We start from a 122-residue nanobody that sits against a helical patch and the neighboring loops of its target, an NlpC/P60 domain-containing protein from a marine sediment metagenome. The structures and the binding changes we'll discuss all come from computation, and none has been measured.

Here is the target: MPNPLTDILRRNNIANEFVDYVKKWIGTPYTWAGDDFSSLDCSGLMMEGFKGIGEFDDAEDYSANGLYKLFKARKCVEPKKPYMGCLVFWLNKKGKAVHVAVMKDNHLLIHAAGGGQLTETIEDARRNNAYVKQRSLEKVAACRKRRYQQIYKIVDPFLIKKK

And here is the starting nanobody: QVQLQESGGGLVQAGGSLRLSCAASGTTLSNNVNGWYRQAPGKEREFVATIDFDDYTEYADSVKGRFTISRDNAKNTVYLQMNSLKPEDTAVYYCAVVTNLLSYGTKGKLYWGQGTQVTVSS

In silico complex, binder last:
């Protein structure tokens, strides 16, 4: 017997499980081209979270823009304010999503930094992984707006708009 | 230690209006999803209205256009304005809240008030 409060509670449980899975990857290096390590990019991290909760098949692989388009097509809720389990997508000037993160709460996000563009050395990757397990949405947004002129959009992948 | 206190119920003639209030303590309602449910004798508790922390509202079809949910964050209180009341609206009305939605690590929990009786006479 679904009802709006029960649906929200179920959504909250699923979102917590998603964040649980994504947190396991904190500290994993990414995009060390020519290095010995395998790594995740920003959308790959989200895909591991979704596969961890049984949402996608192992064969499915979406880019950040692919996920953005998928959840827009599903009519997922687009909240004005972030909360745990929301995805945050950064859009370039052409409106394509080029980065994605998940909110741990209404301030902090978890992400794989910068799709290879921001990690130039093993030392840089290790410092980011060793010292920052999560980042402020406000700081990441300010940096990406200043450096790349990107804006962000918030989507709740676990709630669909009614109507 | 979340507590919800409903008030404003009573007896009213069909076509009349009532405003229910639900004052909360132990949680900040602006961080929660809040709702009203009702239960008539011999029936299951049914959804009436919700408001989320983005002020997004939903209503049961049976009350759309007649009932309005709202929230006063300064008073930590949610309201249900009930207009054009019908005998079929007679029920115990319950305030409800789902908490712990903003942050990872704490599971969401549903809390209920004690209920307030609304009786609509023909």
């Amino acid at each position: 017997m679904p009802n709006p409060l029960t649906d929200i509670l179920r959504r909250n449980n699923i979102a917590n499980e998603f964040v649980d899975y994504v947190k396991k990857w904190i500290g994993t290096p990414y995009t060390w081209a020519g290095d010995d390590f395998s790594s995740l990019d920003c959308s790959g991290l989200m895909m591991e979270g979704f596969k961890g909760i049984g949402e996608f098949d192992d064969a499915e692989d979406y880019s950040a823009n692919g996920l953005y388009k998928l959840f827009k097509a599903r009519k997922c809720v687009e909240p004005k304010k972030p909360y745990m389990g929301c995805l945050v997508f950064w859009l370039n000037k052409k409106g394509k999503a080029v980065h994605v993160a998940v909110m741990k709460d209404n301030h902090l996000l978890i992400h794989a930094a910068g799709g290879g563009q921001l990690t130039e050395t093993i030392e840089d990757a290790r410092r980011n992984n060793a010292y920052v397990k999560q980042r402020s949405l406000e700081k990441v947004a300010a940096c990406r707006k200043r450096r790349y002129q990107q804006i962000y959009k918030i989507v709740d992948p676990f709630l669909i708009k009614k109507k | 230690q979340v507590q919800l206190q409903e008030s404003g119920g009573g007896l009213v003639q069909a076509g009349g209006s009532l405003r229910l209030s639900c004052a909360a303590s132990g949680t900040t309602l602006s961080n929660n999803v809040n709702g009203w449910y009702r239960q008539a004798p011999g029936k299951e508790r049914e959804f009436v209205a919700t408001i989320d922390f983005d002020d997004y509202t939903e209503y049961a079809d049976s009350v759309k256009g007649r009932f309005t949910i709202s929230r006063d964050n300064a008073k930590n209180t949610v309201y249900l304005q009930m207009n054009s009341l019908k005998p079929e609206d007679t029920a115990v009305y319950y305030c409800a809240v789902v908490t712990n939605l903003l942050s990872y690590g704490t599971k969401g929990k549903l809390y209920w008030g004690q209920g307030t009786q609304v009786t609509v006479s023909s």

Numbering runs sequentially along each chain, with no antibody scheme. The binder's V33, Y37, F47, T50, V98 and L110 gather around the target's N3, P4, L5, I8 and L9. CDR2 meets the target loop from P79 to Y83. In CDR3, L101 rests on target I8 and N12, L102 pairs its backbone with those of target M84 and N106, and Y104 lies among target N16, V19, D20, K23 and K104. Each candidate makes one or more swaps in the best design so far, which we'll call the template.

Our first candidate is L101D, and relative to the template, predicted binding deteriorates sharply. The leucine lies against target I8 and N12, whereas with aspartate the nanobody has no reliable placement. A likely reason is that aspartate gives up a hydrophobic contact and brings a charge that is costly to shield from water. We keep the leucine.

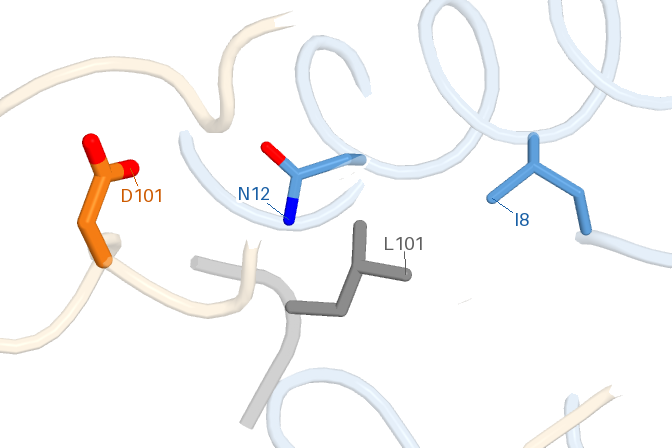
L101D is laid onto the earlier design's pose, with the old side chain in gray, the new one in orange, and target I8 and N12 in blue. Each close-up shows one of several predicted models, with close polar atoms joined by dashes; only those that persist from model to model count as bonds in the text.

If N100G/G108A is tested, it should come out ahead of the template. Both CDR3 positions start with backbone hydrogen bonds to target N12. Afterward, G100 only grazes that residue, A108 packs against it, and the binder's L110 reaches target L9. Closer packing may outweigh the lost hydrogen bonds, though we can't credit either swap alone. Both go into the template.

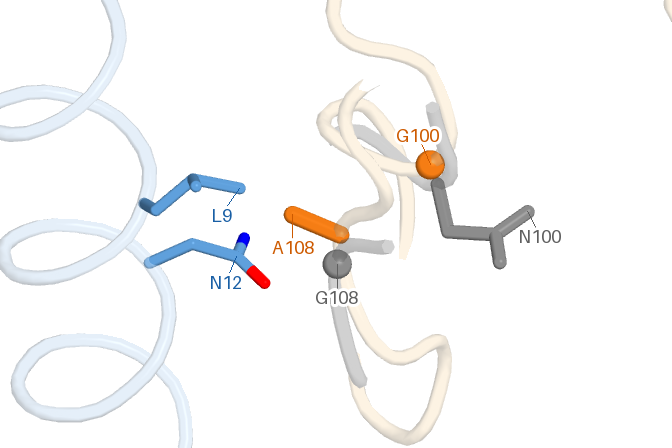
N100G and G108A are shown with target L9 and N12.

Relative to this new template, T50W/E58V seems, in the model, to disfavor complex formation. In CDR2, T50 touches target P4 and L5, but tryptophan keeps only P4, and valine at 58 nearly loses the glutamate's contact with target K162. The binder's V33 also comes away from target L5 and I8, and its V98 from target L9, so the pair may disturb the seating on the helix. We take neither swap.

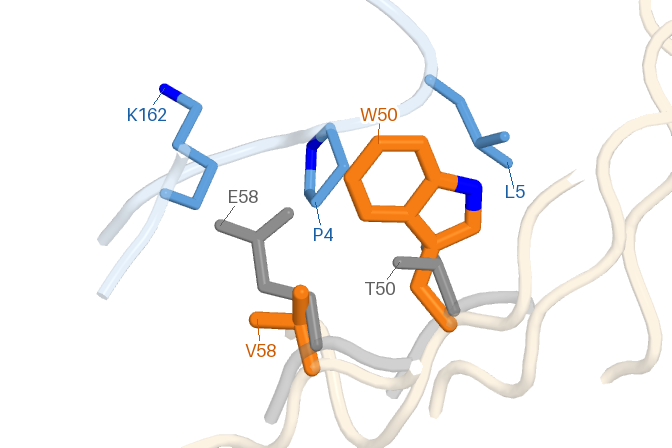
T50W and E58V are shown with target P4, L5 and K162.

The computed effect of Y56D/T106E on binding is favorable. The binder's Y56 only brushes target E78 and K80, while aspartate forms a salt bridge with K80. At binder position 106, a backbone hydrogen bond to target N16 disappears, and the glutamate makes little contact. The new charge pair is the more obvious explanation, but the swaps arrive together, and we carry both forward.

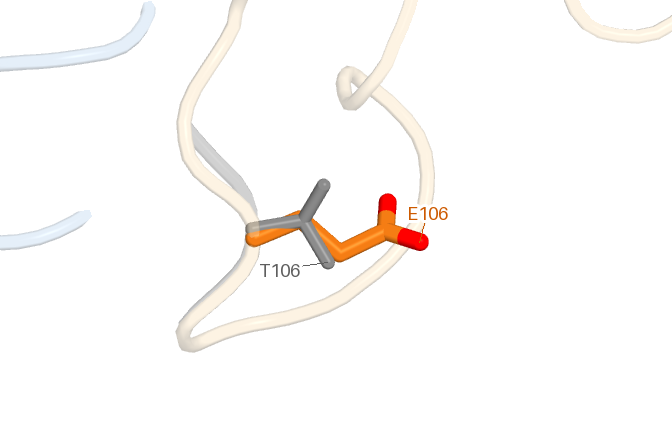
T106E is shown with no target residue near enough to be drawn.

V98L/Y104A, compared with the template, is predicted to reduce affinity greatly. Leucine at 98 extends its contacts from target L5 to I8 and L9 as well. Alanine at 104 keeps target V19 and the backbone bond with target K104, but loses the packing on D20, K23 and K104 and the hydrogen bond to D20. Removing that broad ring probably does the damage, although this pair can't prove it. The template stands.

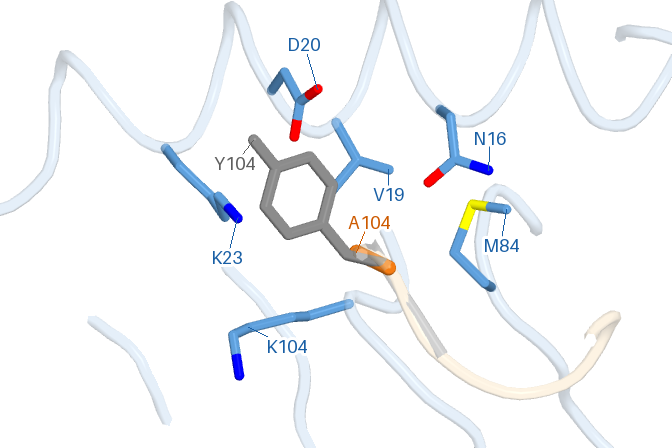
Y104A is shown among target N16, V19, D20, K23, M84 and K104.

Next is D54G/Y104F, and predicted binding persists essentially unchanged. Phenylalanine covers the tyrosine's patch and touches target N16, while giving up the hydrogen bond to target D20. That suggests the ring matters more than its hydroxyl. Glycine at 54 loses packing and hydrogen bonds along target P79 to K81, but the binder's D56 gains contact with K80 and may compensate. With no clear gain, we stay with the template.

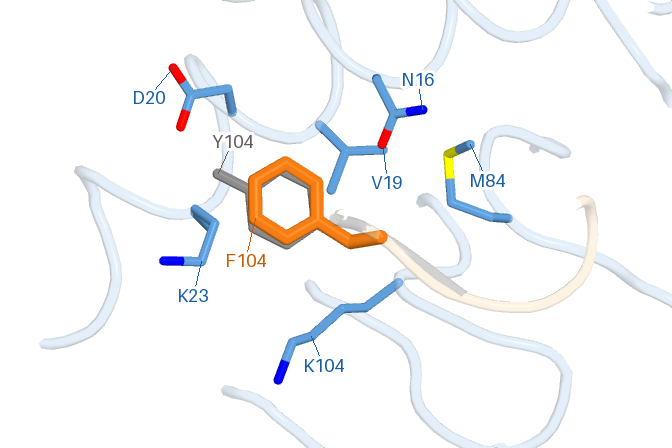
Y104F is shown among target N16, V19, D20, K23, M84 and K104.

If we test L102F, it should come out far behind the template. Phenylalanine retains the backbone bonds with target M84 and N106, still packs against N106, and even adds target Y83. The contacts therefore don't explain the loss. Perhaps a rigid ring fits this space less comfortably than a branched chain. Because this is a single swap, we can assign the penalty to it, and leucine stays.

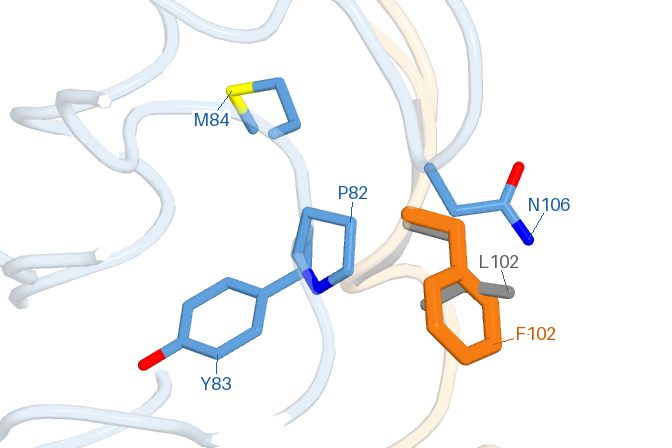
L102F is shown with target P82, Y83, M84 and N106.

Relative to the template, L102W/E106S is modelled as strongly disfavoring the complex. Tryptophan reaches target Y83 and holds the backbone bond with M84, but loses both the bond and the packing with target N106. Serine at binder position 106 restores a backbone hydrogen bond to target N16. Given the phenylalanine result, bulk at 102 is the likelier culprit. Both swaps are dropped.

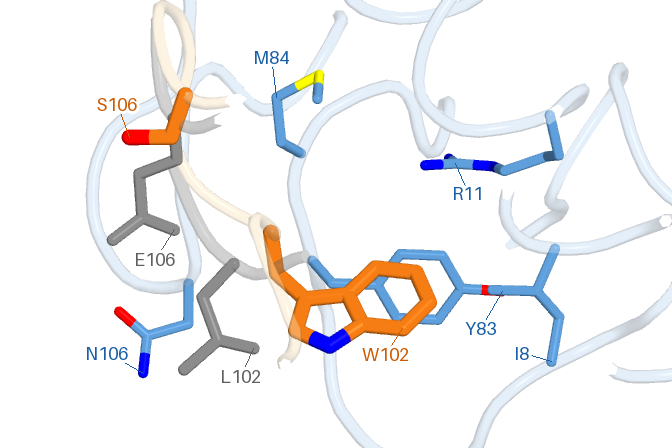
L102W and E106S are shown with target I8, R11, Y83, M84 and N106.

The predicted effect of S103N/Y104R on binding is severely detrimental. In the template, S103 skims target N16, M84, K104 and D105, while Y104 spreads across its patch. The candidate has no trustworthy pose, so we have no new contacts to read. Arginine might seem a partner for target D20, but it would also remove the ring and put positive charge near target K23 and K104. The asparagine may contribute too, and we keep neither.

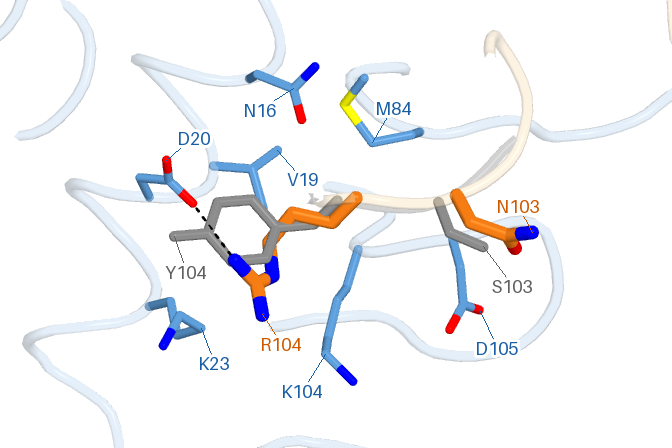
S103N and Y104R are shown with target residues including D20, K23, K104 and D105.

S103L/A108V, compared with the template, is predicted to cut affinity steeply. Again, the complex can't be placed with confidence. Both swaps enlarge small residues lying close to the target, the lightly touching S103 and the A108 that rests on target N12. Crowding is plausible, but this candidate can't tell us where. The template is unchanged.

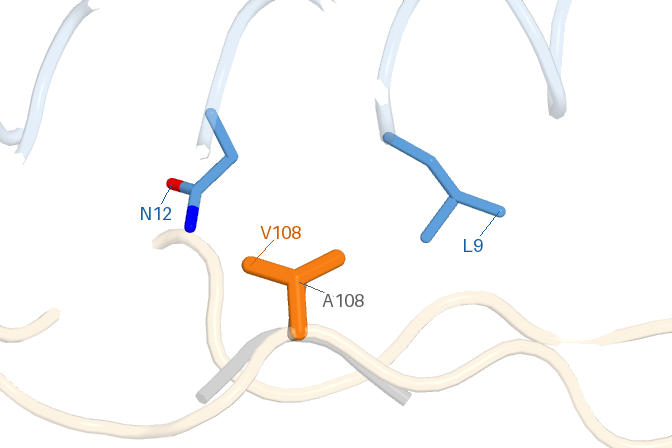
A108V is shown with target L9 and N12.

Now take T50Y/A108Y, where computed binding stays about level with the template. Y50 adds target P4 to the existing L5 contact. Y108 reaches beyond target N12 to L9, N13 and N16, and hydrogen bonds to N13. Other contacts shift both ways, with the binder's V98 gaining target I8, for example, while L101 loses it. So position 108 can accept a large residue, at least in this pairing, and size alone there is a poor explanation for the previous result. We adopt neither swap.

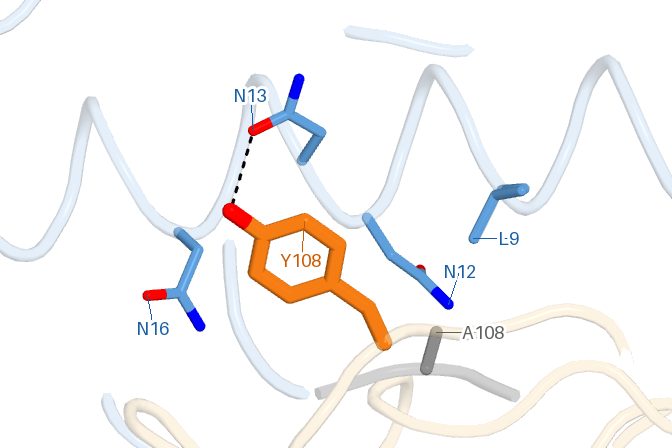
A108Y is shown with target L9, N12, N13 and N16.

If G105Y is tested, it should come out roughly even with the template. The glycine's backbone hydrogen bond to target N16 gives way to tyrosine packing against target K104, and the binder's Y104 backbone picks up a bond to N16. It looks like a balanced exchange, and we retain glycine.

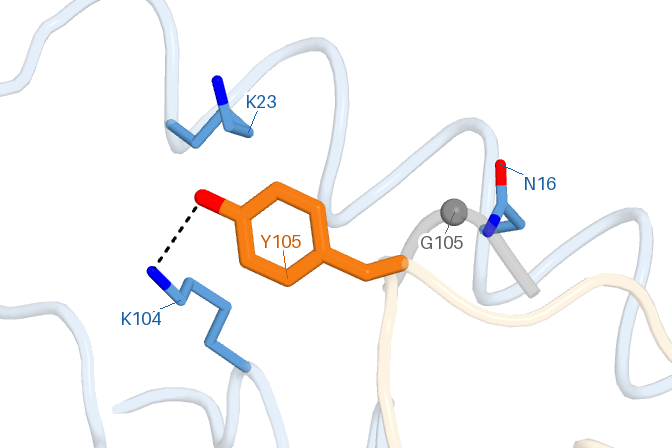
G105Y is shown with target N16, K23 and K104.

Relative to the template, S103V/Y104F seems by prediction to disfavor complex formation. Valine presses on target D105, which serine hardly touches. Phenylalanine again keeps the ring contacts without the hydrogen bond to target D20. Since Y104F is tolerated alongside D54G, suspicion falls on the valine, a branched, nonpolar group beside an acidic residue. We leave both out.

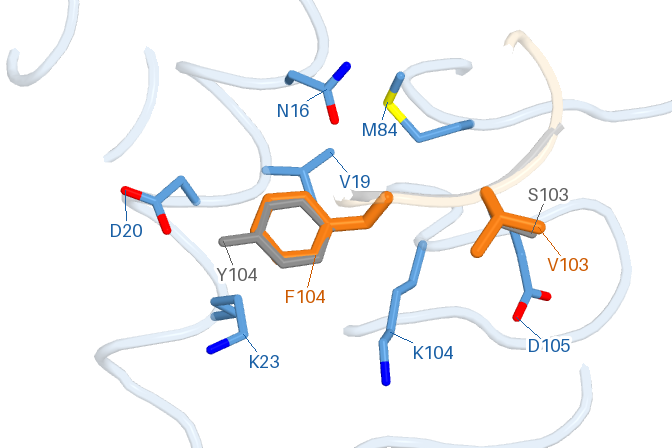
S103V and Y104F are shown with target residues including V19, D20, K104 and D105.

The modelled effect of D56E/L102G on binding is strongly detrimental. Glutamate has the same charge as aspartate, yet the salt bridge to target K80 is lost. Glycine at 102 loses the packing on target N106 and the backbone bonds with M84 and N106, perhaps because the leucine side chain helps hold that backbone in position. Either loss could matter, and the template stays.

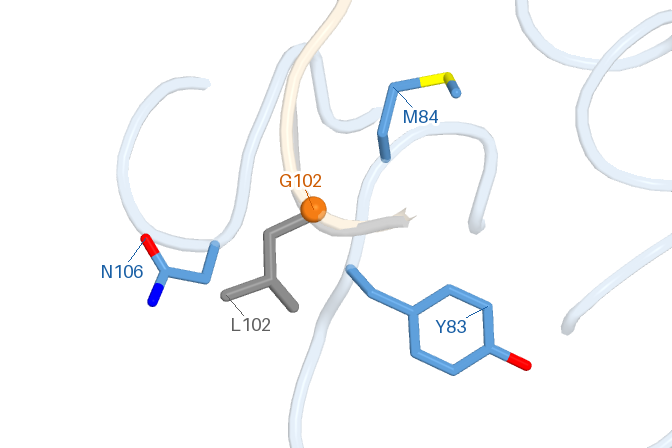
L102G is shown with target Y83, M84 and N106.

F53Y, compared with the template, is predicted to enhance affinity. Tyrosine keeps the contact with target Y83, adds packing on K81, and hydrogen bonds to K81 through its own backbone. CDR3 adjusts too: V98 gains target I8, T99 bonds to target N12, and L101 trades target I8 for Y83, while A108 and L110 lose their packing on target N12 and L9, respectively. The gain belongs to this swap, though it may act partly through that resettling. We keep it.

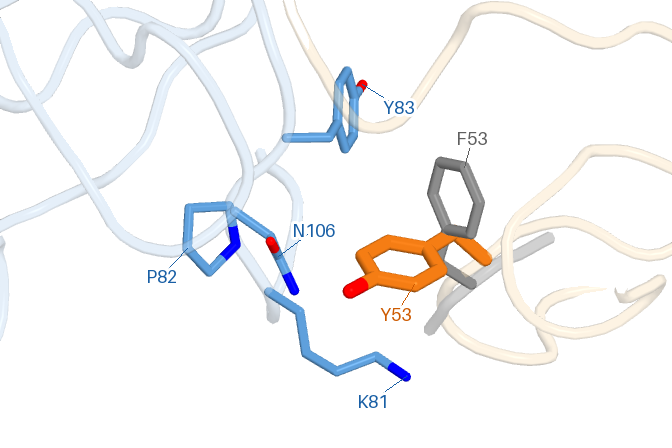
F53Y is shown with target K81, P82, Y83 and N106.

The best design overall thus carries F53Y/Y56D/N100G/T106E/G108A. Its interface is modelled with confidence, and it is predicted to bind far better than the starting nanobody.

Here is its sequence: QVQLQESGGGLVQAGGSLRLSCAASGTTLSNNVNGWYRQAPGKEREFVATIDYDDDTEYADSVKGRFTISRDNAKNTVYLQMNSLKPEDTAVYYCAVVTGLLSYGEKAKLYWGQGTQVTVSS

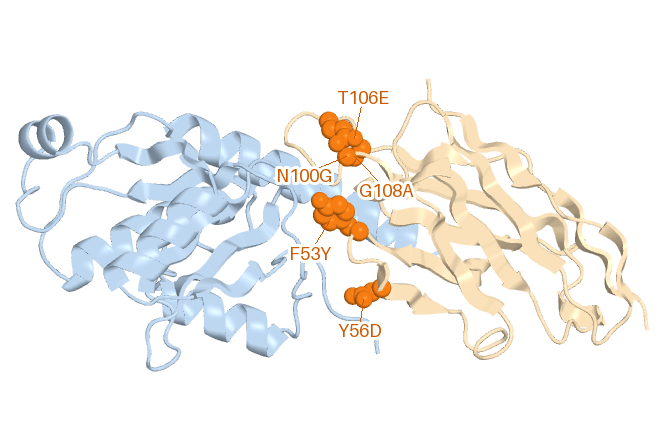
The whole final complex shows the target in pale blue and the binder in pale orange, with side chains that differ from the start as orange spheres.

So what does this target want from a binder? In CDR3, the predictions favor leucines at 101 and 102, a small serine at 103, and an aromatic ring at 104, whose hydroxyl appears dispensable. In CDR2, they favor tyrosine at 53 against target K81 and Y83, and aspartate at 56 facing target K80, though that aspartate is only seen to help together with E106. They also favor the binder's G100 and A108 as a pair, and an intact, largely hydrophobic surface around target L5, I8 and L9. Binder positions 105 and 108 can take tyrosine without evident benefit.

The clearest things to avoid, by these predictions, are aspartate at 101 and an aromatic ring at 102. Paired swaps also argue against glycine at 102, larger residues at 103, alanine or arginine at 104, glutamate at 56, and tryptophan at 50 combined with valine at 58.